Shaping a small helical binder for a DUF4286 family protein

This site poses a problem of mixed chemistry. The target offers aromatic and aliphatic side chains on a helix and nearby loops, charged residues among them, and a strand with exposed backbone. A binder must cover the greasy parts without stranding polar groups. All structures and outcomes here come from computation, so the effects on binding may be mistaken.

The target sequence: MPYIIVYITYPTDLAPEVTEKFFEVVKELPFEKELGKETIPVASNANTHGIEVISIMEVKKGKLEEAWAWGRKRMGMFQSIKGLEYEMRLWSTLAEALEGTDYSHPE

The starting binder, 86 residues long: DRDRDEDASELERIAEEVLDQMIRLARRLSRTNGGNGQDYGDLMAQAPQIYEALLNADDEDDEDVIEDARDFMQSLRRRIEELLSQ

A model of the two together, with the target as the first chain:
């Protein structure tokens, strides 16, 4: 099961607007367990450069296209907020990285 | 099973109420000029866990998830009332 990790940054003075929008996003596009597992729905850090947010989900086998589309729809709801930037990345698990190698993993 | 259907409708209602209370808290924090970015980040971290747990609850977890959500909402109401009294 791969990870989808979303990295979000915005200036601190946008925090009220982004927070209210995020609650609207969760309401409109809730996570569905058929897609996988929200390992970390939100982790945040306020620092001297602004607010950083990370979201991590594990994607169920066969659900990657649907999960990616869901993530893109969610982030699309933030497009009206100037100063918010984001990146979505697909990450492999260790088990996936070892597929196709000679290394075997004890069960 | 008829109770599960009623519980599912109640779960959705409670989920909506959780988000509404979180929004009210966020607005109060903004008005007090005392909210910082981490406070908003903490709110963003809490709502998905509770809301989506309510929407994804299965039969074995329903009453526990509902009770946890009600306890959480009670704590939010107290926080909002405290801010309003300042």
């Amino acid at each position: 099961m791969p990870y989808i990790i979303v990295y979000i940054t915005y200036p601190t003075d946008l925090a009220p607007e982004v927070t209210e929008k995020f609650f609207e996003v969760v309401k409109e596009l809730p996570f569905e367990k058929e897609l996988g597992k929200e390992t970390i729905p939100v982790a945040s850090n306020a620092n001297t450069h602004g607010i950083e947010v990370i979201s991590i989900m594990e994607v169920k086998k066969g659900k990657l296209e649907e999960a990616w589309a869901w993530g893109r729809k969610r982030m699309g709801m933030f497009q009206s907020i100037k100063g918010l930037e984001y990146e979505m990345r697909l990450w492999s698990t260790l088990a996936e990285a070892l597929e196709g190698t000679d290394y075997s993993h004890p069960e | 099973d008829r109770d599960r259907d009623e519980d599912a409708s109640e779960l959705e209602r409670i989920a909506e109420e959780v988000l509404d209370q979180m929004i009210r808290l966020a607005r109060r924090l903004s008005r007090t000029n005392g909210g910082n970015g981490q406070d908003y980040g903490d709110l963003m971290a809490q709502a998905p866990q509770i809301y989506e747990a309510l929407l994804n609850a299965d039969d074995e977890d329903d009453e526990d998830v509902i009770e946890d959500a009600r306890d959480f909402m009670q704590s939010l109401r107290r926080r909002i009332e405290e801010l309003l009294s300042q």

The binder's first two helices face the target. Each mutant is built on, and compared with, the baseline, meaning the best design so far.

What does E12D+Y40F+Y51Q do? Binder Glu12 has no steady contact, Tyr40 rests on target Ala15, Pro16 and Thr19, and Tyr51 on target Val26, Lys27 and Pro30.

Prediction: The mutant is expected to bind worse, and its placement is too uncertain to read contacts from. Altering both tyrosines may remove useful packing, but no change can be singled out.

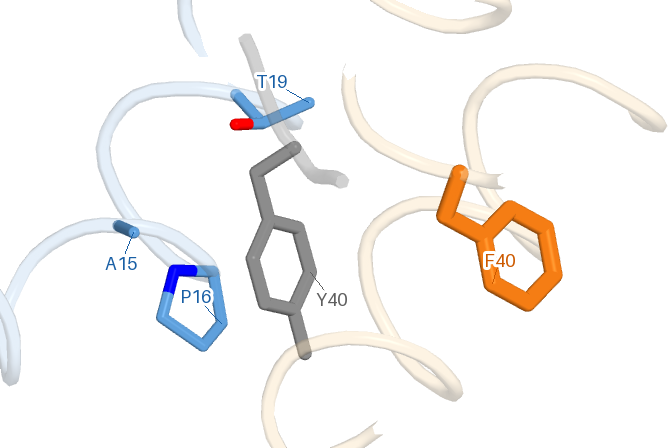
Y40F, overlaid on the baseline pose, beside target Ala15, Pro16 and Thr19, with the old side chain gray, the new orange and target residues blue. Throughout, dashed lines are the polar contacts of just the one model drawn; the text counts only contacts that most of the models share.

What about Y40M+M44I+E52D? Besides Tyr40, this replaces binder Met44, which lies against target Thr19 and Phe22, and Glu52, which sits near the like-charged target Glu38.

Prediction: These changes are predicted to weaken binding, again without a reliable pose. Losing a ring and stiffening a flexible side chain might spoil the fit, while aspartate keeps the negative charge.

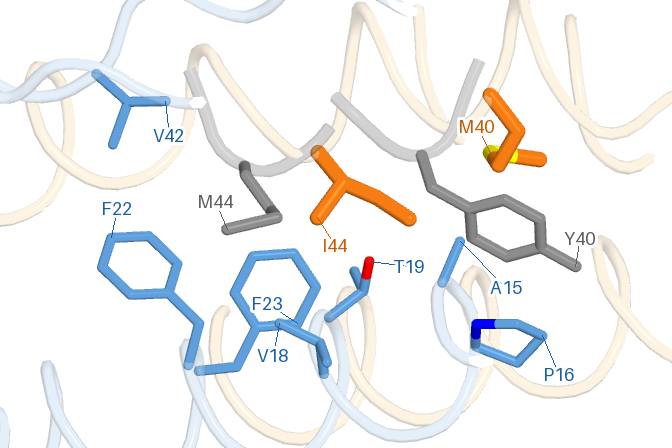
M44I and Y40M, overlaid on the baseline pose, near target Pro16, Thr19 and Phe22.

How does A45E+P48A+N56A fare? On the binder's second helix, Ala45 grazes target Val42, Pro48 meets target Phe22 and Pro41, and Asn56 touches target Lys33.

Prediction: It is predicted to bind better and becomes the baseline. Glu45 packs against Val42, Ala48 keeps Pro41, Ala56 has no steady partner, and binder Leu55 gains target Phe31. Longer reach at 45 and a more regular helix without proline may both contribute.

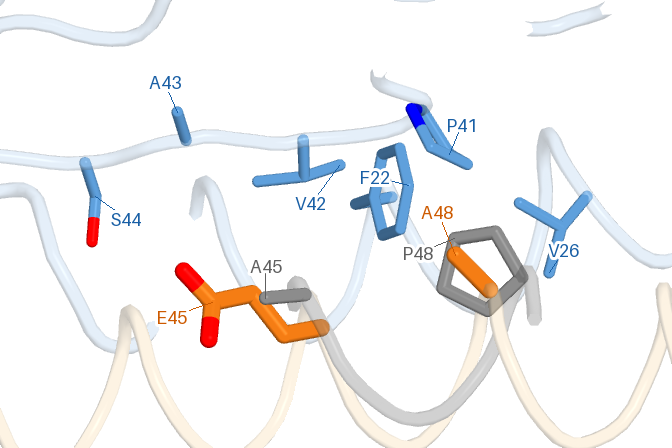
P48A and A45E with target Phe22, Pro41, Val42 and Ser44.

What follows from A26T+E52S? Neither binder Ala26, on the first helix, nor Glu52 holds a steady contact in this baseline.

Prediction: The pair is expected to help greatly, and both are carried forward. Thr26 packs on target Thr19 and Glu20, while Ser52 brushes target Glu38 and Pro41. Threonine may fill a gap and serine may remove repulsion from Glu38, though their shares cannot be separated.

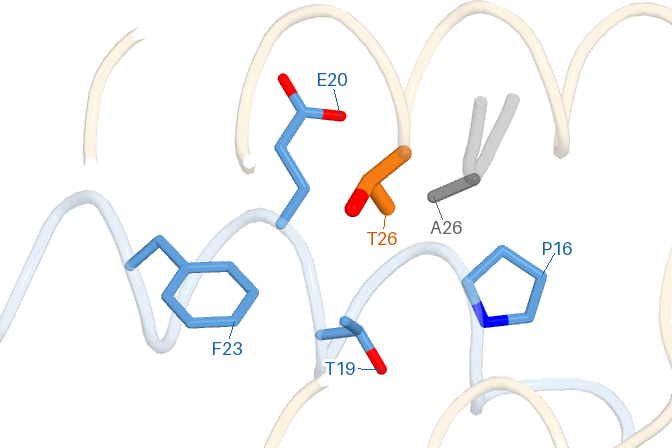
A26T with target Pro16, Thr19, Glu20 and Phe23.

What does Y51I do alone? Binder Tyr51 now leans on target Val26.

Prediction: Binding is predicted to strengthen, and Ile51 joins the baseline. It only skims Val26, but binder Glu45 gains contact with target Ser44. Perhaps the smaller side chain lets the helix settle closer to the target's strand.

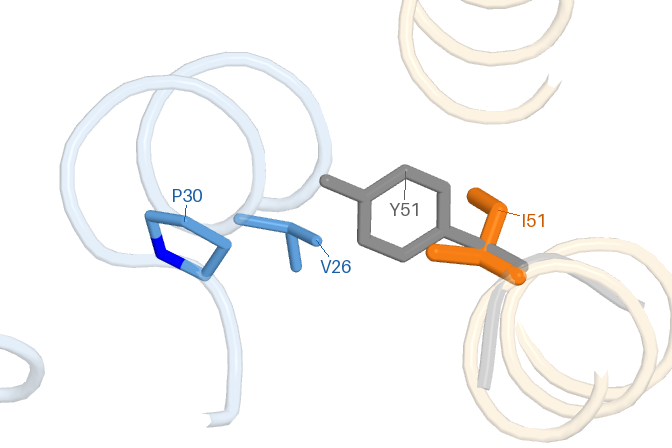
Y51I with target Val26 and Pro30.

How does S30R+L55V compare? Binder Ser30 lightly touches target Pro16, and Leu55 grazes target Pro30, Phe31 and Lys33.

Prediction: The mutant is predicted to bind worse and is dropped. Arg30 packs on target Pro16 and Glu17 and forms a salt bridge with target Glu20, while Val55 meets Lys33. However, binder Leu19 loses target Phe23, Val26 and Lys27, which may outweigh those gains.

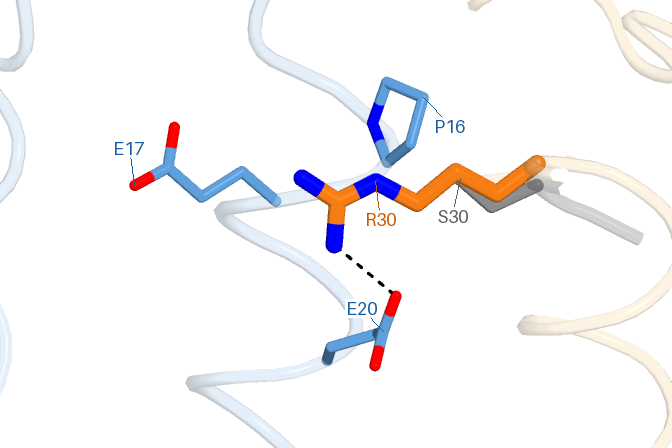
S30R with target Pro16, Glu17 and Glu20.

What about D20W+Y40F? Binder Asp20 forms a salt bridge with target Lys27, and Tyr40 covers target Ala15, Pro16 and Thr19.

Prediction: This pair is expected to hurt. Phe40 keeps the tyrosine's partners, while Trp20 packs on Lys27 without pairing with its charge. The lost salt bridge is a plausible cause, though the missing hydroxyl could also matter.

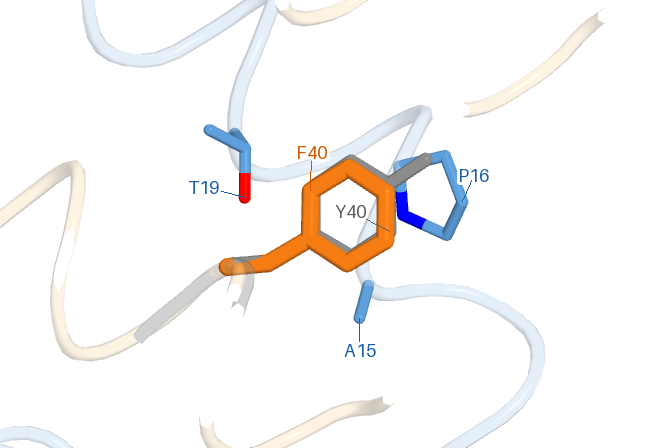
Y40F with target Ala15, Pro16 and Thr19.

What does L55V do by itself? Binder Leu55 makes only light contact with target Pro30, Phe31 and Lys33.

Prediction: It is predicted to weaken binding sharply. Val55 still grazes Phe31 and Lys33, but the binder's first helix loses contacts: Leu19 with target Phe23, and Ile23 and Arg27 with target Glu24. Valine is shorter and less suited to helices, so it may shift how the whole binder sits.

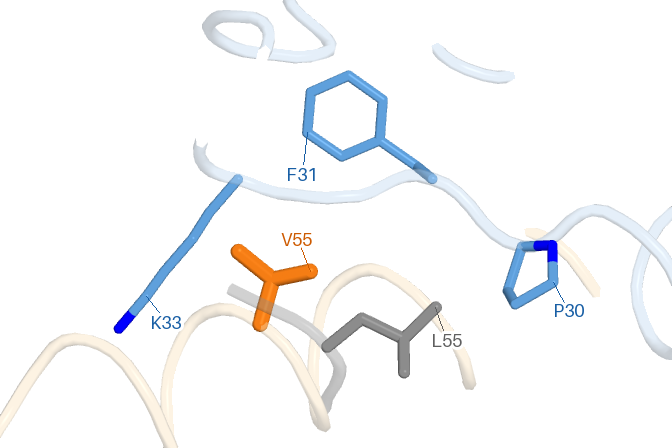
L55V with target Pro30, Phe31 and Lys33.

And G35K+L55V+E81Q? Alongside Leu55, this alters binder Gly35 in a loop and Glu81 on the third helix, neither in steady contact with the target.

Prediction: Much worse binding is expected. Lys35 and Gln81 find no partner, Val55 only brushes target Lys33, and the same first-helix contacts disappear. The valine is probably enough to explain this.

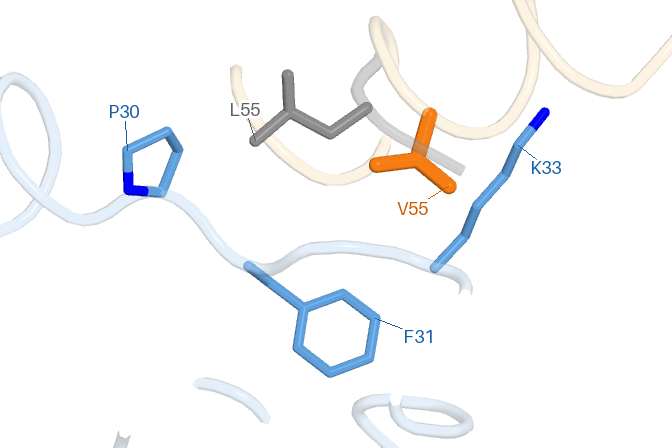
L55V beside target Pro30, Phe31 and Lys33.

What does E45R+S52R+A56V bring? Binder Glu45 lies along target Val42, Ala43 and Ser44, hydrogen bonding to the serine's side chain and backbone. In this baseline, binder Ser52 hydrogen bonds to target Glu38 and packs on Pro41, and Ala56 grazes target Lys33.

Prediction: The changes are expected to hurt badly. Arg45 keeps Val42 and a hydrogen bond to Ser44 but loses the backbone bond, and Arg52 and Val56 make no steady contact. Binder Asp20 also loses its salt bridge. Arginine may simply be too long to replace these close polar fits.

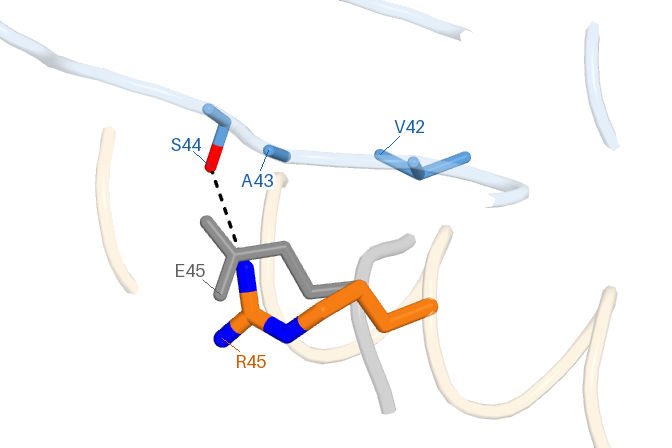
E45R with target Val42, Ala43 and Ser44.

What does S30R do alone? Binder Ser30 just reaches target Pro16.

Prediction: Binding is predicted to stay about the same, so serine remains. Arg30 again packs on target Pro16 and Glu17 and pairs with Glu20. An exposed salt bridge may barely repay the cost of shedding water, and binder Arg27 already pairs with that glutamate.

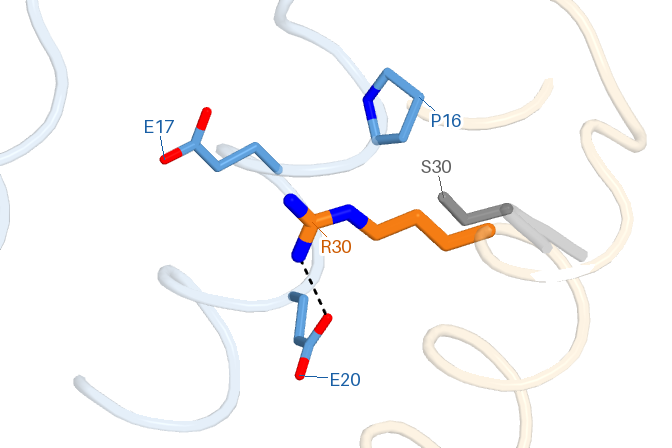
S30R beside target Pro16, Glu17 and Glu20.

How does A48E fare? Binder Ala48 sits against target Phe22 and Val42.

Prediction: This mutant is predicted to bind worse. Glu48 keeps both partners and adds target Pro41, but brings its charge close to target Glu38. Repulsion and a carboxylate in greasy surroundings probably cost more than the extra packing returns.

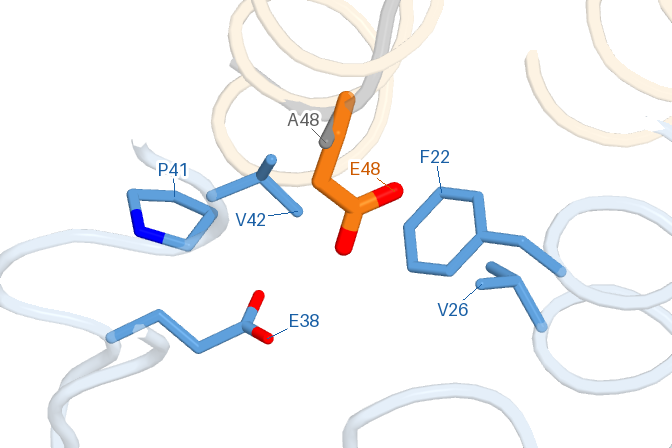
A48E with target Phe22, Glu38, Pro41 and Val42.

What about G35K+L55V+S75G? Binder Gly35 and third-helix Ser75 have no steady target partners, while Leu55 skims target Pro30, Phe31 and Lys33.

Prediction: A large loss in binding is predicted. Lys35 and Gly75 engage nothing, and Val55 just touches Phe31. As in the other Val55 mutants, binder Leu19 loses target Phe23, and here binder Gly41 also loses its backbone hydrogen bond to target Ser44. Glycine may additionally loosen the third helix.

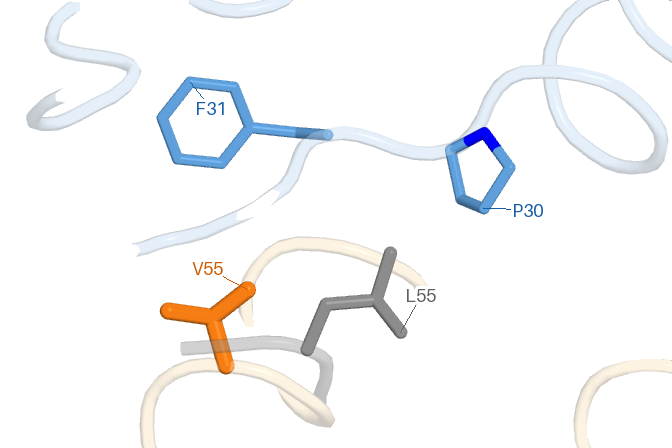
L55V with target Pro30 and Phe31.

What follows from Y40L+D68R? Binder Tyr40 spans target Ala15, Pro16 and Thr19, whereas Asp68, on the third helix, has no steady contact.

Prediction: The pair is predicted to weaken binding. Leu40 holds Ala15 and Pro16 but loses Thr19, and Arg68 finds no partner. A ring may cover this patch better, although the charge reversal at 68 could contribute.

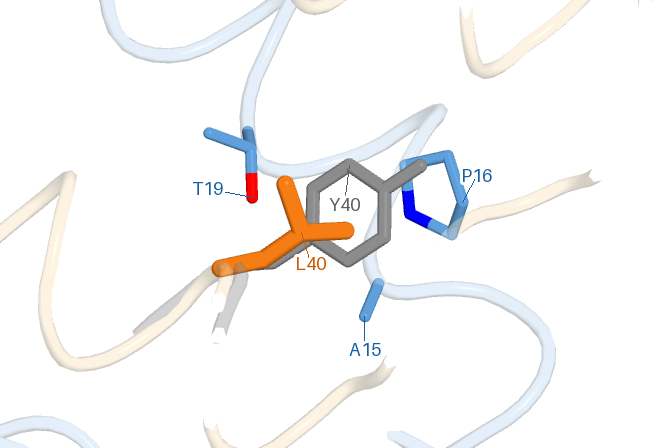
Y40L with target Ala15, Pro16 and Thr19.

What does A56E do? Binder Ala56 lightly touches target Lys33.

Prediction: It is expected to make little difference and is not kept. Glu56 packs on target Phe31 and Lys37 and hydrogen bonds to the backbone of target Glu38. It also approaches that residue's negative charge, so gain and penalty may cancel.

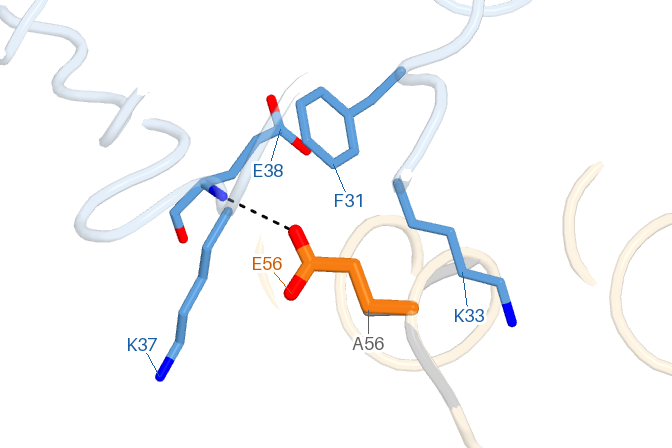
A56E with target Phe31, Lys33, Lys37 and Glu38.

How does E12A+S30R+G41M compare? Binder Glu12 lacks steady contact, Ser30 grazes target Pro16, and the backbone of Gly41 hydrogen bonds to target Ser44.

Prediction: Predicted binding is roughly unchanged, and the baseline stands. Ala12 stays unengaged, Arg30 pairs with target Glu20, and Met41 packs on target Ser44, Asn45, Ala46 and Ile51. But the Ser44 bond goes, and binder Gln38 lets go of Ala46, suggesting a trade of hydrogen bonds for packing.

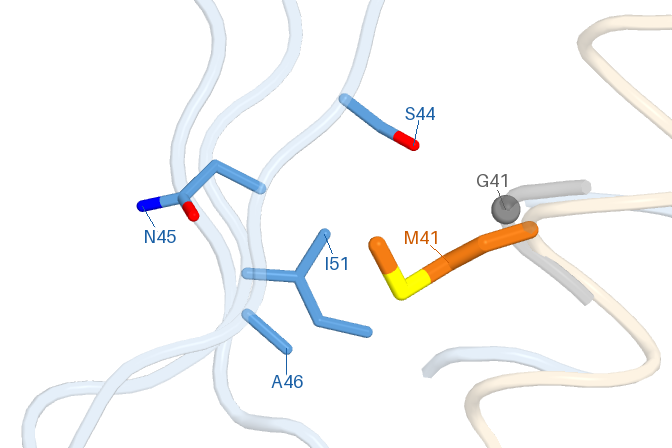
G41M with target Ser44, Asn45, Ala46 and Ile51.

What about Q38T+M44F+Q49R? Binder Gln38 packs on target Ala46 and hydrogen bonds to its backbone, Met44 rests on target Thr19 and Phe22, and Gln49 brushes target Pro41.

Prediction: The mutant is predicted to bind far worse. Thr38 loses Ala46, and Arg49 still only brushes Pro41. Phe44 adds target Phe23 and Val42, yet binder Tyr40 loses Thr19 and Gly41 loses its bond to target Ser44. The rigid ring may wedge the helix outward, while threonine seems too short to reach the strand.

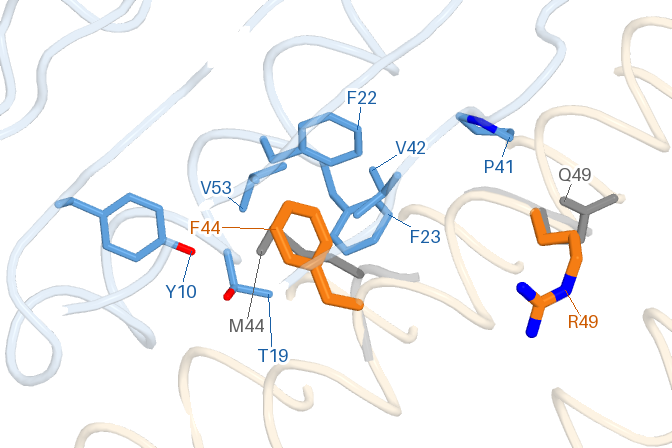
M44F and Q49R with target Thr19, Phe22, Phe23, Pro41 and Val42.

What does S30V+G37F+Q38V do? Binder Ser30 grazes target Pro16, Gly37 lies close to target Thr12, Ala15, Ala46 and Ile51, and Gln38 bonds to the Ala46 backbone.

Prediction: These changes are expected to hurt severely, and no trustworthy pose emerges. Phenylalanine may not fit where glycine sat, and valine's side chain cannot hydrogen bond, but both explanations are conjecture.

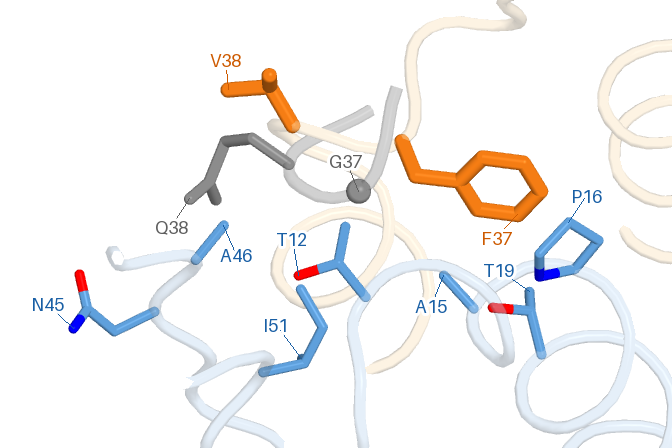
G37F and Q38V, overlaid on the baseline pose, near target Thr12, Ala15, Ala46 and Ile51.

The best design overall carries A26T+A45E+P48A+Y51I+E52S+N56A. It is predicted to bind far better than the starting binder, with a confidently modelled interface.

Its sequence: DRDRDEDASELERIAEEVLDQMIRLTRRLSRTNGGNGQDYGDLMEQAAQIISALLAADDEDDEDVIEDARDFMQSLRRRIEELLSQ

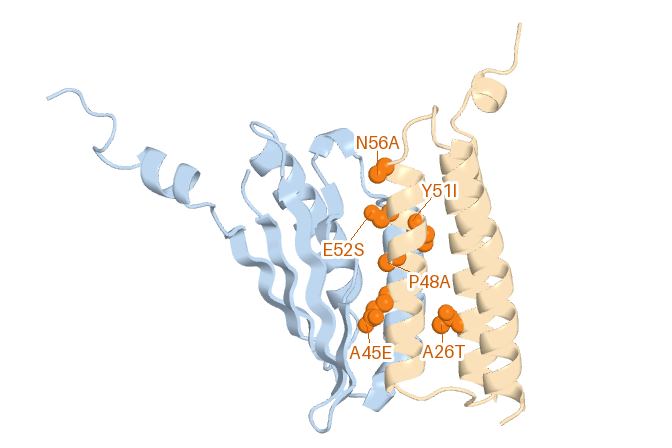
The final complex, with the target pale blue, the binder pale orange and side chains that differ from the start as orange spheres.

What does this target want from a binder? The predictions favor nonpolar cover for target Phe22 and Phe23, supplied by binder Leu19, Met22, Ile23, Met44, Ala47 and Ala48. Beside that core, they favor Thr26 and the ring of Tyr40 against target Thr19, isoleucine over tyrosine at binder position 51, and leucine over valine at 55, however light its contacts look.

Around the edge, the favored design pairs binder Asp20 with target Lys27, and binder Arg27 with target Glu20 and Glu24. Binder Gln38, the Gly41 backbone and Glu45 hydrogen bond to the target strand at Ala46 and Ser44, while the small binder Ser52 bonds to target Glu38. Much of this evidence comes from combined changes, so individual roles remain inferred.

The predictions argue against an acid at binder position 48 and, less firmly, against bulky residues at 37, 44 and 52 or shorter ones at 38. Extra contacts from positions 30, 41 or 56 bring no clear predicted gain.